# Reshaping a nanobody against an AraC family regulator

The target is a bacterial transcriptional regulator of the AraC family, and the binder is a nanobody of 126 residues. All structures and binding outcomes here are computed, and none has been measured.

Target sequence: MEGSNTYRIREAIEQIIHHYDKPLRIEELAEVASMSVSSFHRNFKEVTAMSPLQFQKLLRLQEARRLLLSESADAADVAFRIGYERASQFSREYSRMFGSPPRADIKRLKENFHFE

Starting nanobody: QVQLQESGGGLVAAGGSLRLSCAASGNILIFYVLGWYRQAPGKERELVASITILDLTNYADSVKGRFTISRDNAKNTVYLAMASLKPEDTAVYYCAASTSRRSLLNTDNPKSYGYWGQGTQVTVSS

The predicted pose of the binder on its target:
């Protein structure tokens, strides 16, 4: 149904997408969704299959990969742009998620086709 | 500019299966959303399935349980596996993609997609 918990969770997702590079404020997201914090966590996981923090991390790291593929951006600069305080933390989390460090991953992905 | 090219369409008997492919001329990881739309004669283009860069999928109610969207990042290709096909599935199927982060919330709105293939015909005979 329109106006269901699914619709209200989408409002919180919009906030995360718009401000993905900023720290999450769970209480604010719950308010946007018109839910208690506990209800928000439960419903967010039902809709997205992940926690709000996991969702933001995935979004940040996919955005980083996209920026690295589309520009000759320095990995440390990309890390800071997407909200990491330390490039080393970015590199470790990137590797955990994608199986390779940023430099190696981008090299491999670029070798699979020609950019024209 | 990245180009999208569909293949795999054709004529198939009801109850049969087809697999559509959408090959991109560049890296599909630049797209926040990839999707399949279809348009039957005299009808509006409608979402069939979408997959986000976050691997979240969305399906039209009419195809849930029968169709599966997937992607192969190494081959820069998006697939639509179609099973238990019905005459109602007859349409031109289009591959679509968006580089807009906001499209993550509007995967079922064709105006959110800036990249479109030329389409491939799927015809399901009774």
């Amino acid at each position: 149904m329109e106006g269901s918990n699914t619709y209200r969770i989408r409002e919180a997702i919009e906030q995360i997408i718009h401000h993905y590079d900023k720290p999450l404020r769970i209480e604010e997201l719950a308010e946007v969704a018109s839910m208690s914090v506990s209800s928000f966590h439960r419903n967010f996981k039902e809709v997205t299959a992940m926690s709000p923090l996991q969702f933001q991390k995935l979004l940040r790291l996919q955005e980083a990969r996209r920026l690295l593929l589309s520009e000759s951006a320095d990995a440390a600069d990309v890390a800071f742009r997407i909200g990491y305080e330390r490039a080393s933390q970015f590199s470790r989390e990137y590797s955990r998620m994608f199986g390779s460090p940023p430099r190696a991953d981008i090299k491999r992905l670029k070798e699979n086709f020609h950019f024209e | 500019q990245v180009q999208l090219q569909e293949s795999g369409g054709g004529l198939v008997a009801a109850g049969g299966s087809l697999r559509l492919s959408c090959a991109a001329s560049g890296n599909i990881l630049i797209f926040y959303v990839l999707g399949w739309y279809r348009q039957a004669p005299g009808k509006e283009r409608e979402l069939v399935a979408s997959i986000t860069i976050l691997d979240l999928t969305n399906y039209a109610d009419s195809v849930k349980g029968r169709f599966t969207i997937s992607r192969d990042n190494a081959k820069n290709t998006v697939y639509l596996a179609m099973a238990s096909l019905k005459p109602e599935d007859t349409a031109v199927y289009y591959c679509a993609a968006s580089t807009s982060r906001r499209s993550l919330l509007n995967t079922d709105n064709p105006k959110s997609y800036g990249y479109w293939g030329q389409g491939t015909q799927v015809t399901v005979s009774s």

Residues are numbered sequentially along each chain, without an antibody numbering scheme.

The starting design engages the target with all three binding loops. In CDR1, Leu29 lies against target Arg65, Leu69 and Leu109, while Tyr32 hydrogen-bonds to target Glu63. In CDR2, Ile53 meets target Gln62, and Leu54 rests on target Phe55 and Leu58. In CDR3, Arg101, Leu104 and Leu105 gather around target Ile17, with Arg101 also forming a salt bridge to target Glu63.

Each mutant is built on and compared with the best design so far, called the template. All replacements are in the nanobody.

## 1. L29R, I30V, Y32P and L105S

Does this mutant enhance binding to the target?

Prediction: No, it greatly reduces binding.

No reliable docking arrangement emerges. Arg29 would bring positive charge near target Arg65, and Pro32 cannot supply tyrosine's hydrogen bond, but the four effects cannot be separated.

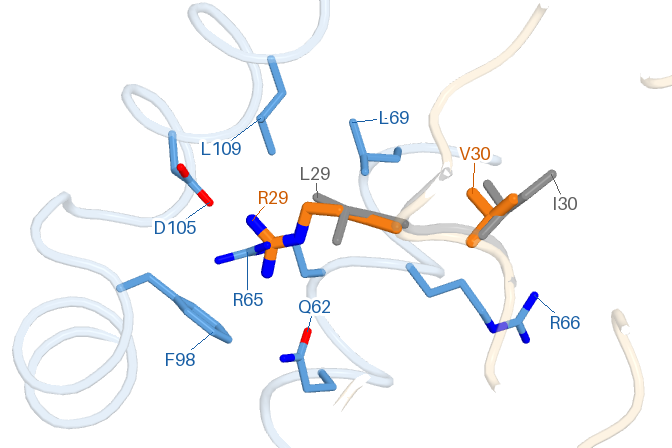
L29R and I30V overlaid on the template's pose, with old side chains gray, new ones orange, and target residues including Arg65, Arg66 and Leu69 blue. In every panel, a dashed line is a polar contact in that particular model; some don't hold up in repeat predictions, and the text doesn't count them.

## 2. L105D

How does L105D change affinity?

Prediction: It probably lowers it.

Leu105 lies along target Ile13, Glu14 and Ile17, and its backbone hydrogen-bonds to target Arg10. Aspartate keeps only the Glu14 contact, where the neighboring negative charges probably repel. The salt bridge from binder Arg101 also disappears.

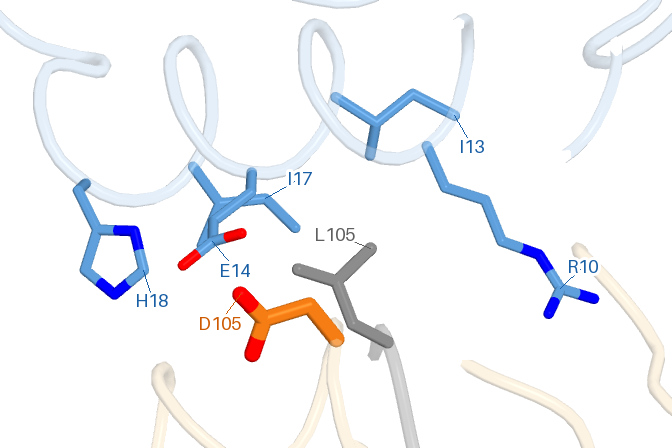
L105D beside target Arg10, Ile13, Glu14 and Ile17.

## 3. L104I

Is L104I beneficial, detrimental or neutral?

Prediction: Beneficial.

Both side chains rest on target Ile17, so the contacts do not explain the gain. Isoleucine branches closer to the backbone and may suit the shape of CDR3 better. This mutant becomes the template.

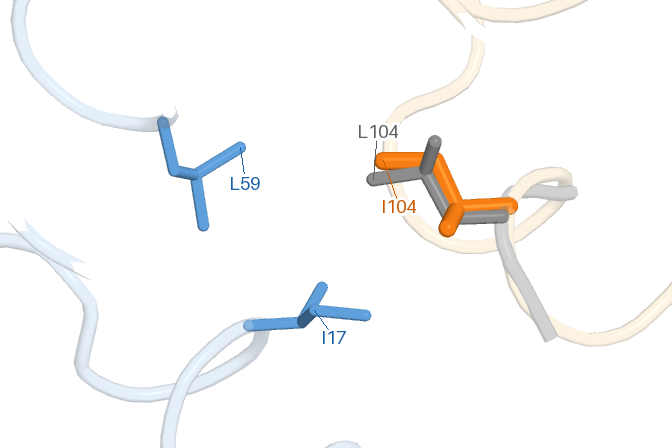
L104I with target Ile17 and Leu59.

## 4. L54N

Does L54N make the nanobody stick better?

Prediction: No, it makes binding worse.

In the template, Leu54 covers target Phe55, Leu58 and Leu59. Asparagine keeps Leu58, reaches target Met50 and hydrogen-bonds to the backbone of target Thr48 as the nanobody shifts. Such a short polar side chain may cover this greasy patch poorly.

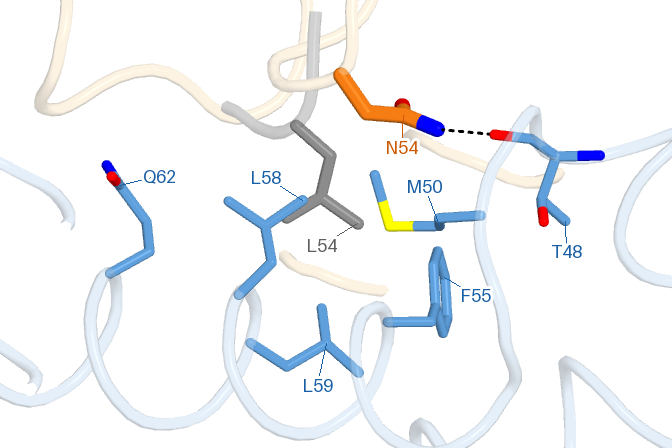
L54N among target Thr48, Met50, Phe55 and Leu58.

## 5. L29A

Is the L29A mutant a stronger binder than the template?

Prediction: No, about equivalent.

Leucine fits against target Arg65, Leu69 and Leu109, whereas alanine only grazes that area. The leucine's packing therefore seems to add little. The template stays as it is.

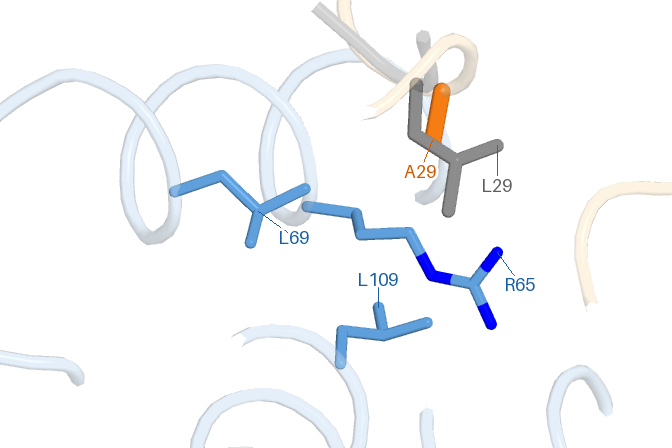
L29A facing target Arg65, Leu69 and Leu109.

## 6. L29A, Y32W, L54F and T99S

Does this combination enhance binding?

Prediction: No, it reduces binding.

Trp32 spreads over target Leu59, Gln62 and Glu63 but lacks tyrosine's hydrogen bond. Phe54 adds target Met50 to its contacts, and Ser99 in CDR3, like threonine, just brushes target Arg66. Since L29A alone is neutral, the larger rings are plausible suspects, though neither is tested separately.

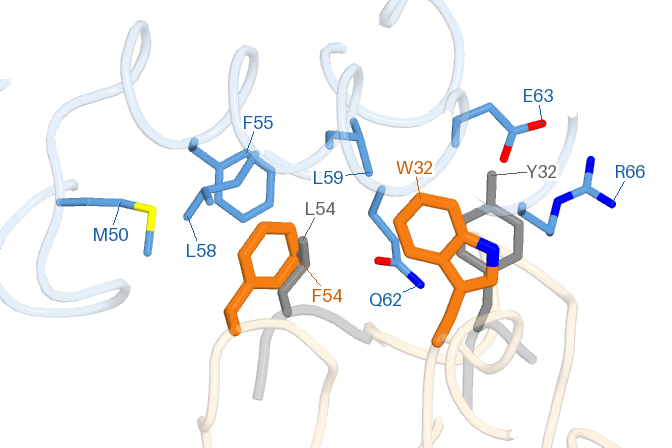
L54F and Y32W with target Met50, Phe55, Leu59 and Glu63.

## 7. I53Q

What does I53Q do to affinity?

Prediction: It probably lowers it sharply.

Glutamine still leans on target Gln62, but the backbone hydrogen bond to that residue is gone. A compact, branched isoleucine may hold CDR2 in position better than a flexible polar chain.

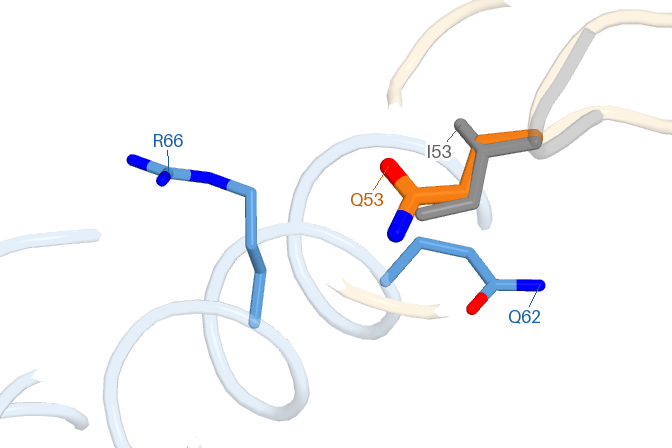
I53Q near target Gln62 and Arg66.

## 8. L29W, Y32D, L54Y and R101V

Which label fits this set: beneficial, detrimental or neutral?

Prediction: Strongly detrimental.

The nanobody cannot be placed with confidence. Asp32 would face the similarly charged target Glu63, and valine lacks the reach of Arg101 across target Ile17, Tyr20 and Leu59. Either could contribute, as could the new aromatic rings.

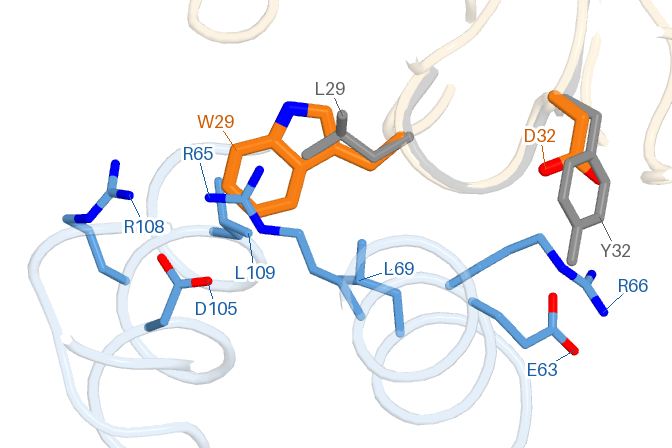
L29W and Y32D overlaid on the template's pose, near target Glu63, Arg65, Arg66 and Leu69.

## 9. N27L

Does N27L help the nanobody hold on?

Prediction: No, it makes binding far worse.

Asn27 in CDR1 only skims target Leu69, Leu109 and Phe113, yet leucine leaves no convincing bound arrangement. Such light contacts do not explain the loss. Asparagine may instead support the loop's shape.

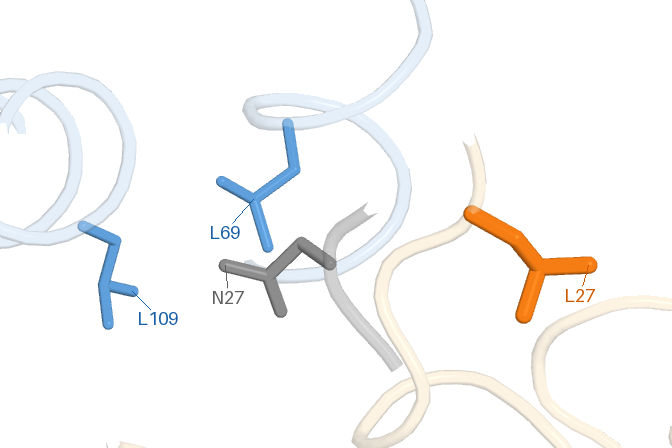
N27L overlaid on the template's pose, beside target Leu69 and Leu109.

## 10. L105S

Does the L105S mutant bind more strongly than the template?

Prediction: Yes, more strongly.

Serine gives up leucine's backbone hydrogen bond to target Arg10 and most of its contact with target Ile13, Glu14 and Ile17. Meanwhile, binder Tyr32 gains packing against target Glu63 and a hydrogen bond to target Arg66. A small, uncharged residue may let the interface settle without aspartate's repulsion. Ser105 joins the template, despite having been part of the poorly performing first mutant.

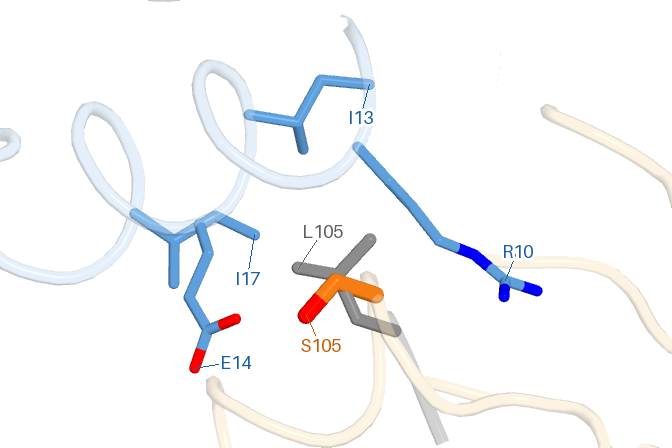
L105S alongside target Arg10, Ile13, Glu14 and Ile17.

## 11. L29A, Y32F, L54E and S105L

Do these replacements enhance binding?

Prediction: No, they greatly reduce it.

There is no trustworthy complex to inspect. S105L undoes the preceding gain, and Glu54 would put a charge against hydrophobic target Phe55, Leu58 and Leu59. Phe32 also lacks tyrosine's hydroxyl, but each replacement's share is unknown.

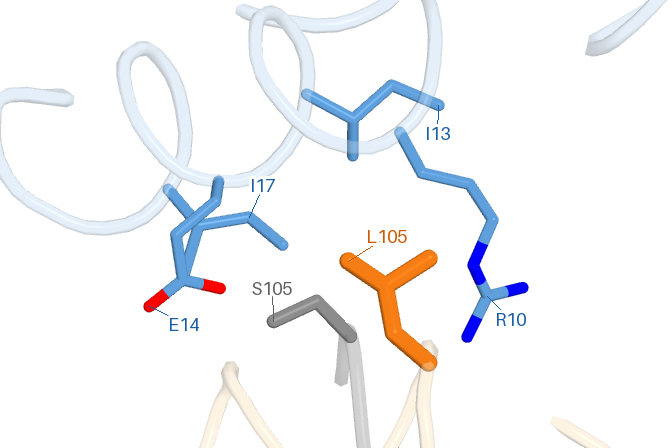
S105L with target Arg10, Ile13, Glu14 and Ile17.

## 12. L54M, R101P, I104L and S105L

How does this group change affinity?

Prediction: It probably lowers it a great deal.

Again the placement is uncertain. Both earlier gains are reversed, and proline cannot reproduce the salt bridge from Arg101 to target Glu63. With so much changed in CDR3, we learn little about Met54.

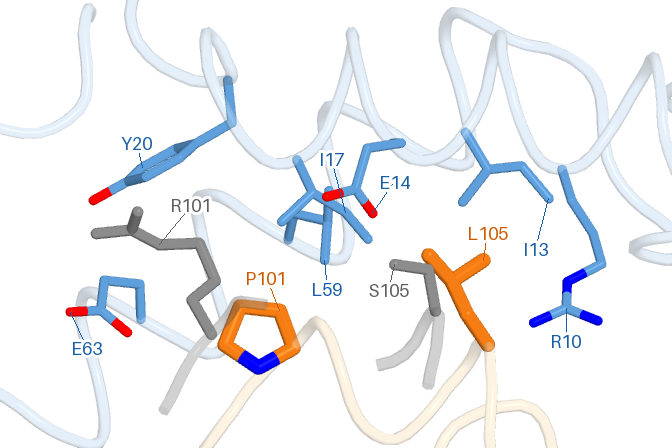
S105L and R101P near target Glu14, Ile17, Tyr20 and Glu63.

## 13. L29E, Y32F, L54Q and R102H

Is this combination beneficial, detrimental or neutral?

Prediction: Beneficial.

Glu29 exchanges leucine's packing for a salt bridge to target Arg108 and backbone hydrogen bonds to target Gln62 and Arg65, a sensible match for an arginine-rich surface. Phe32 loses tyrosine's hydrogen bonds but lies across target Leu59, Gln62, Glu63 and Arg66. Gln54 trades target Leu59 for Met50 and, unlike the shorter asparagine, retains target Phe55. His102 keeps arginine's contact with target His18 and adds target Ile17.

The nanobody also shifts. Its framework residues Gln5 and Ser25 reach target Phe115, and Ser25 pairs backbone to backbone with target Phe113, while binder Ile53 loses its backbone hydrogen bond. No single replacement can take the credit, and all four enter the template.

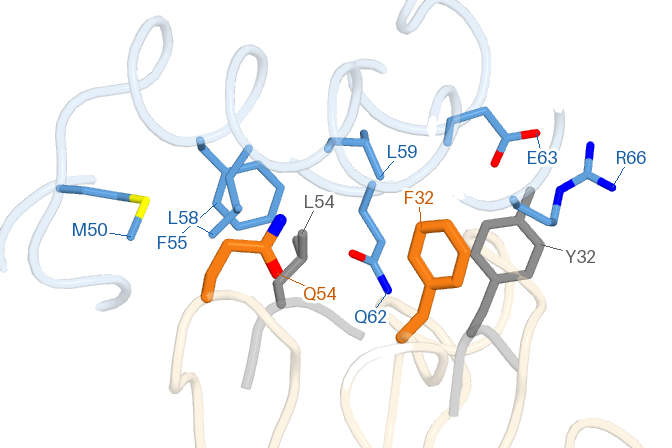
L54Q and Y32F with target Met50, Phe55, Leu58, Glu63 and Arg66.

## 14. I53L

Does I53L make the nanobody stick better?

Prediction: No, binding gets worse.

Leucine touches target Leu58 and Gln62 just as isoleucine does. The losses lie elsewhere: binder Gln5 leaves target Phe115, binder Phe32 leaves target Arg66, and binder Asn27 loses its hydrogen bond to the backbone of target Arg108. Moving the side chain's branch may disturb the wider fit.

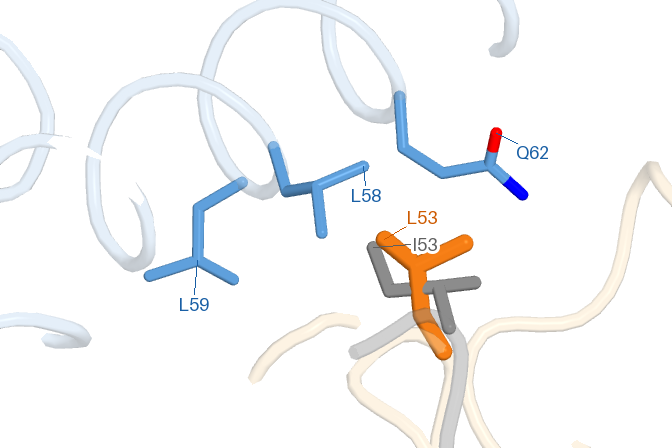
I53L beside target Leu58, Leu59 and Gln62.

## 15. E29P, F31E, Q54D and S105T

Is this mutant a stronger binder than the template?

Prediction: No, much weaker.

No dependable bound structure results. Proline removes Glu29's charge and backbone hydrogen donor, while Asp54 would bring charge to the target's hydrophobic patch. In the template, Phe31 only brushes target Gln62 and Ser105 hydrogen-bonds to target Glu14, but replacing them could matter too.

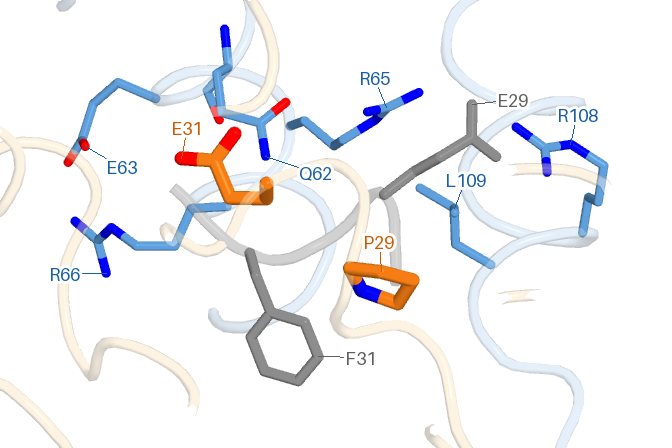
E29P and F31E overlaid on the template's pose, near target Gln62, Arg65 and Arg108.

## 16. I104L

Does I104L enhance binding?

Prediction: No, it greatly reduces binding.

Ile104 rests on target Ile17, whereas leucine now meets target Phe55 instead. The hydrogen bonds from binder Ser25 and Asn27 are lost as well. Together with mutant 3, this suggests that branching at position 104 helps seat the nanobody.

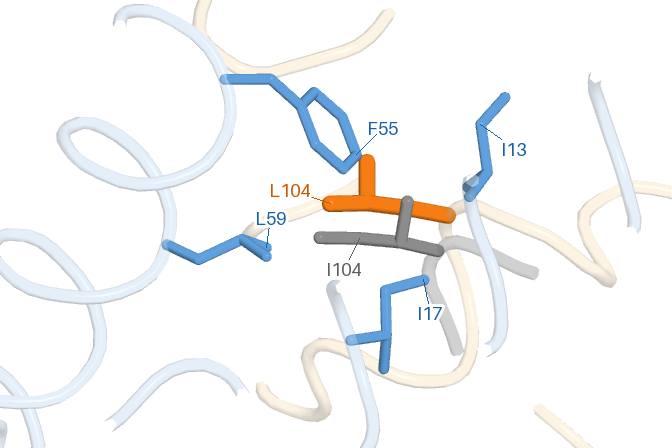
I104L among target Ile13, Ile17, Phe55 and Leu59.

## What this target wants

The best design is mutant 13, which is predicted to bind far better than the starting nanobody. It carries L29E, Y32F, L54Q, R102H, L104I and L105S.

Final sequence: QVQLQESGGGLVAAGGSLRLSCAASGNIEIFFVLGWYRQAPGKERELVASITIQDLTNYADSVKGRFTISRDNAKNTVYLAMASLKPEDTAVYYCAASTSRHSISNTDNPKSYGYWGQGTQVTVSS

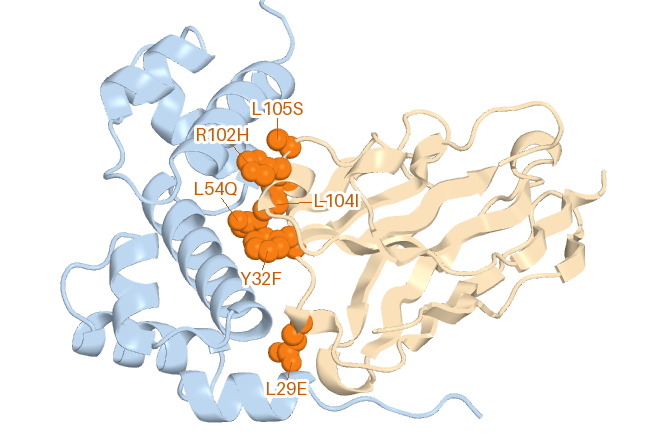
The final complex, with the target pale blue, the nanobody pale orange and side chains that differ from the start as orange spheres.

The clearest preferences come from single replacements. The predictions favor isoleucine at binder position 104, against target Ile17, and at position 53, against target Leu58 and Gln62. They also favor keeping Asn27 and placing a small, uncharged serine at 105 beside target Glu14.

Other choices are favored only as a group: an acidic residue at 29 near target Arg108, a phenyl ring at 32, an uncharged glutamine at 54 reaching target Phe55, and histidine at 102. Binder Arg101 spans target Ile17, Tyr20 and Glu63 and looks worth keeping, though it is never replaced alone.

The predictions disfavor leucine at 27, 53 or 104, glutamine at 53, asparagine at 54 and aspartate at 105. Prolines in the contact loops and acidic residues at 54 also deserve caution, although they appear only alongside other replacements.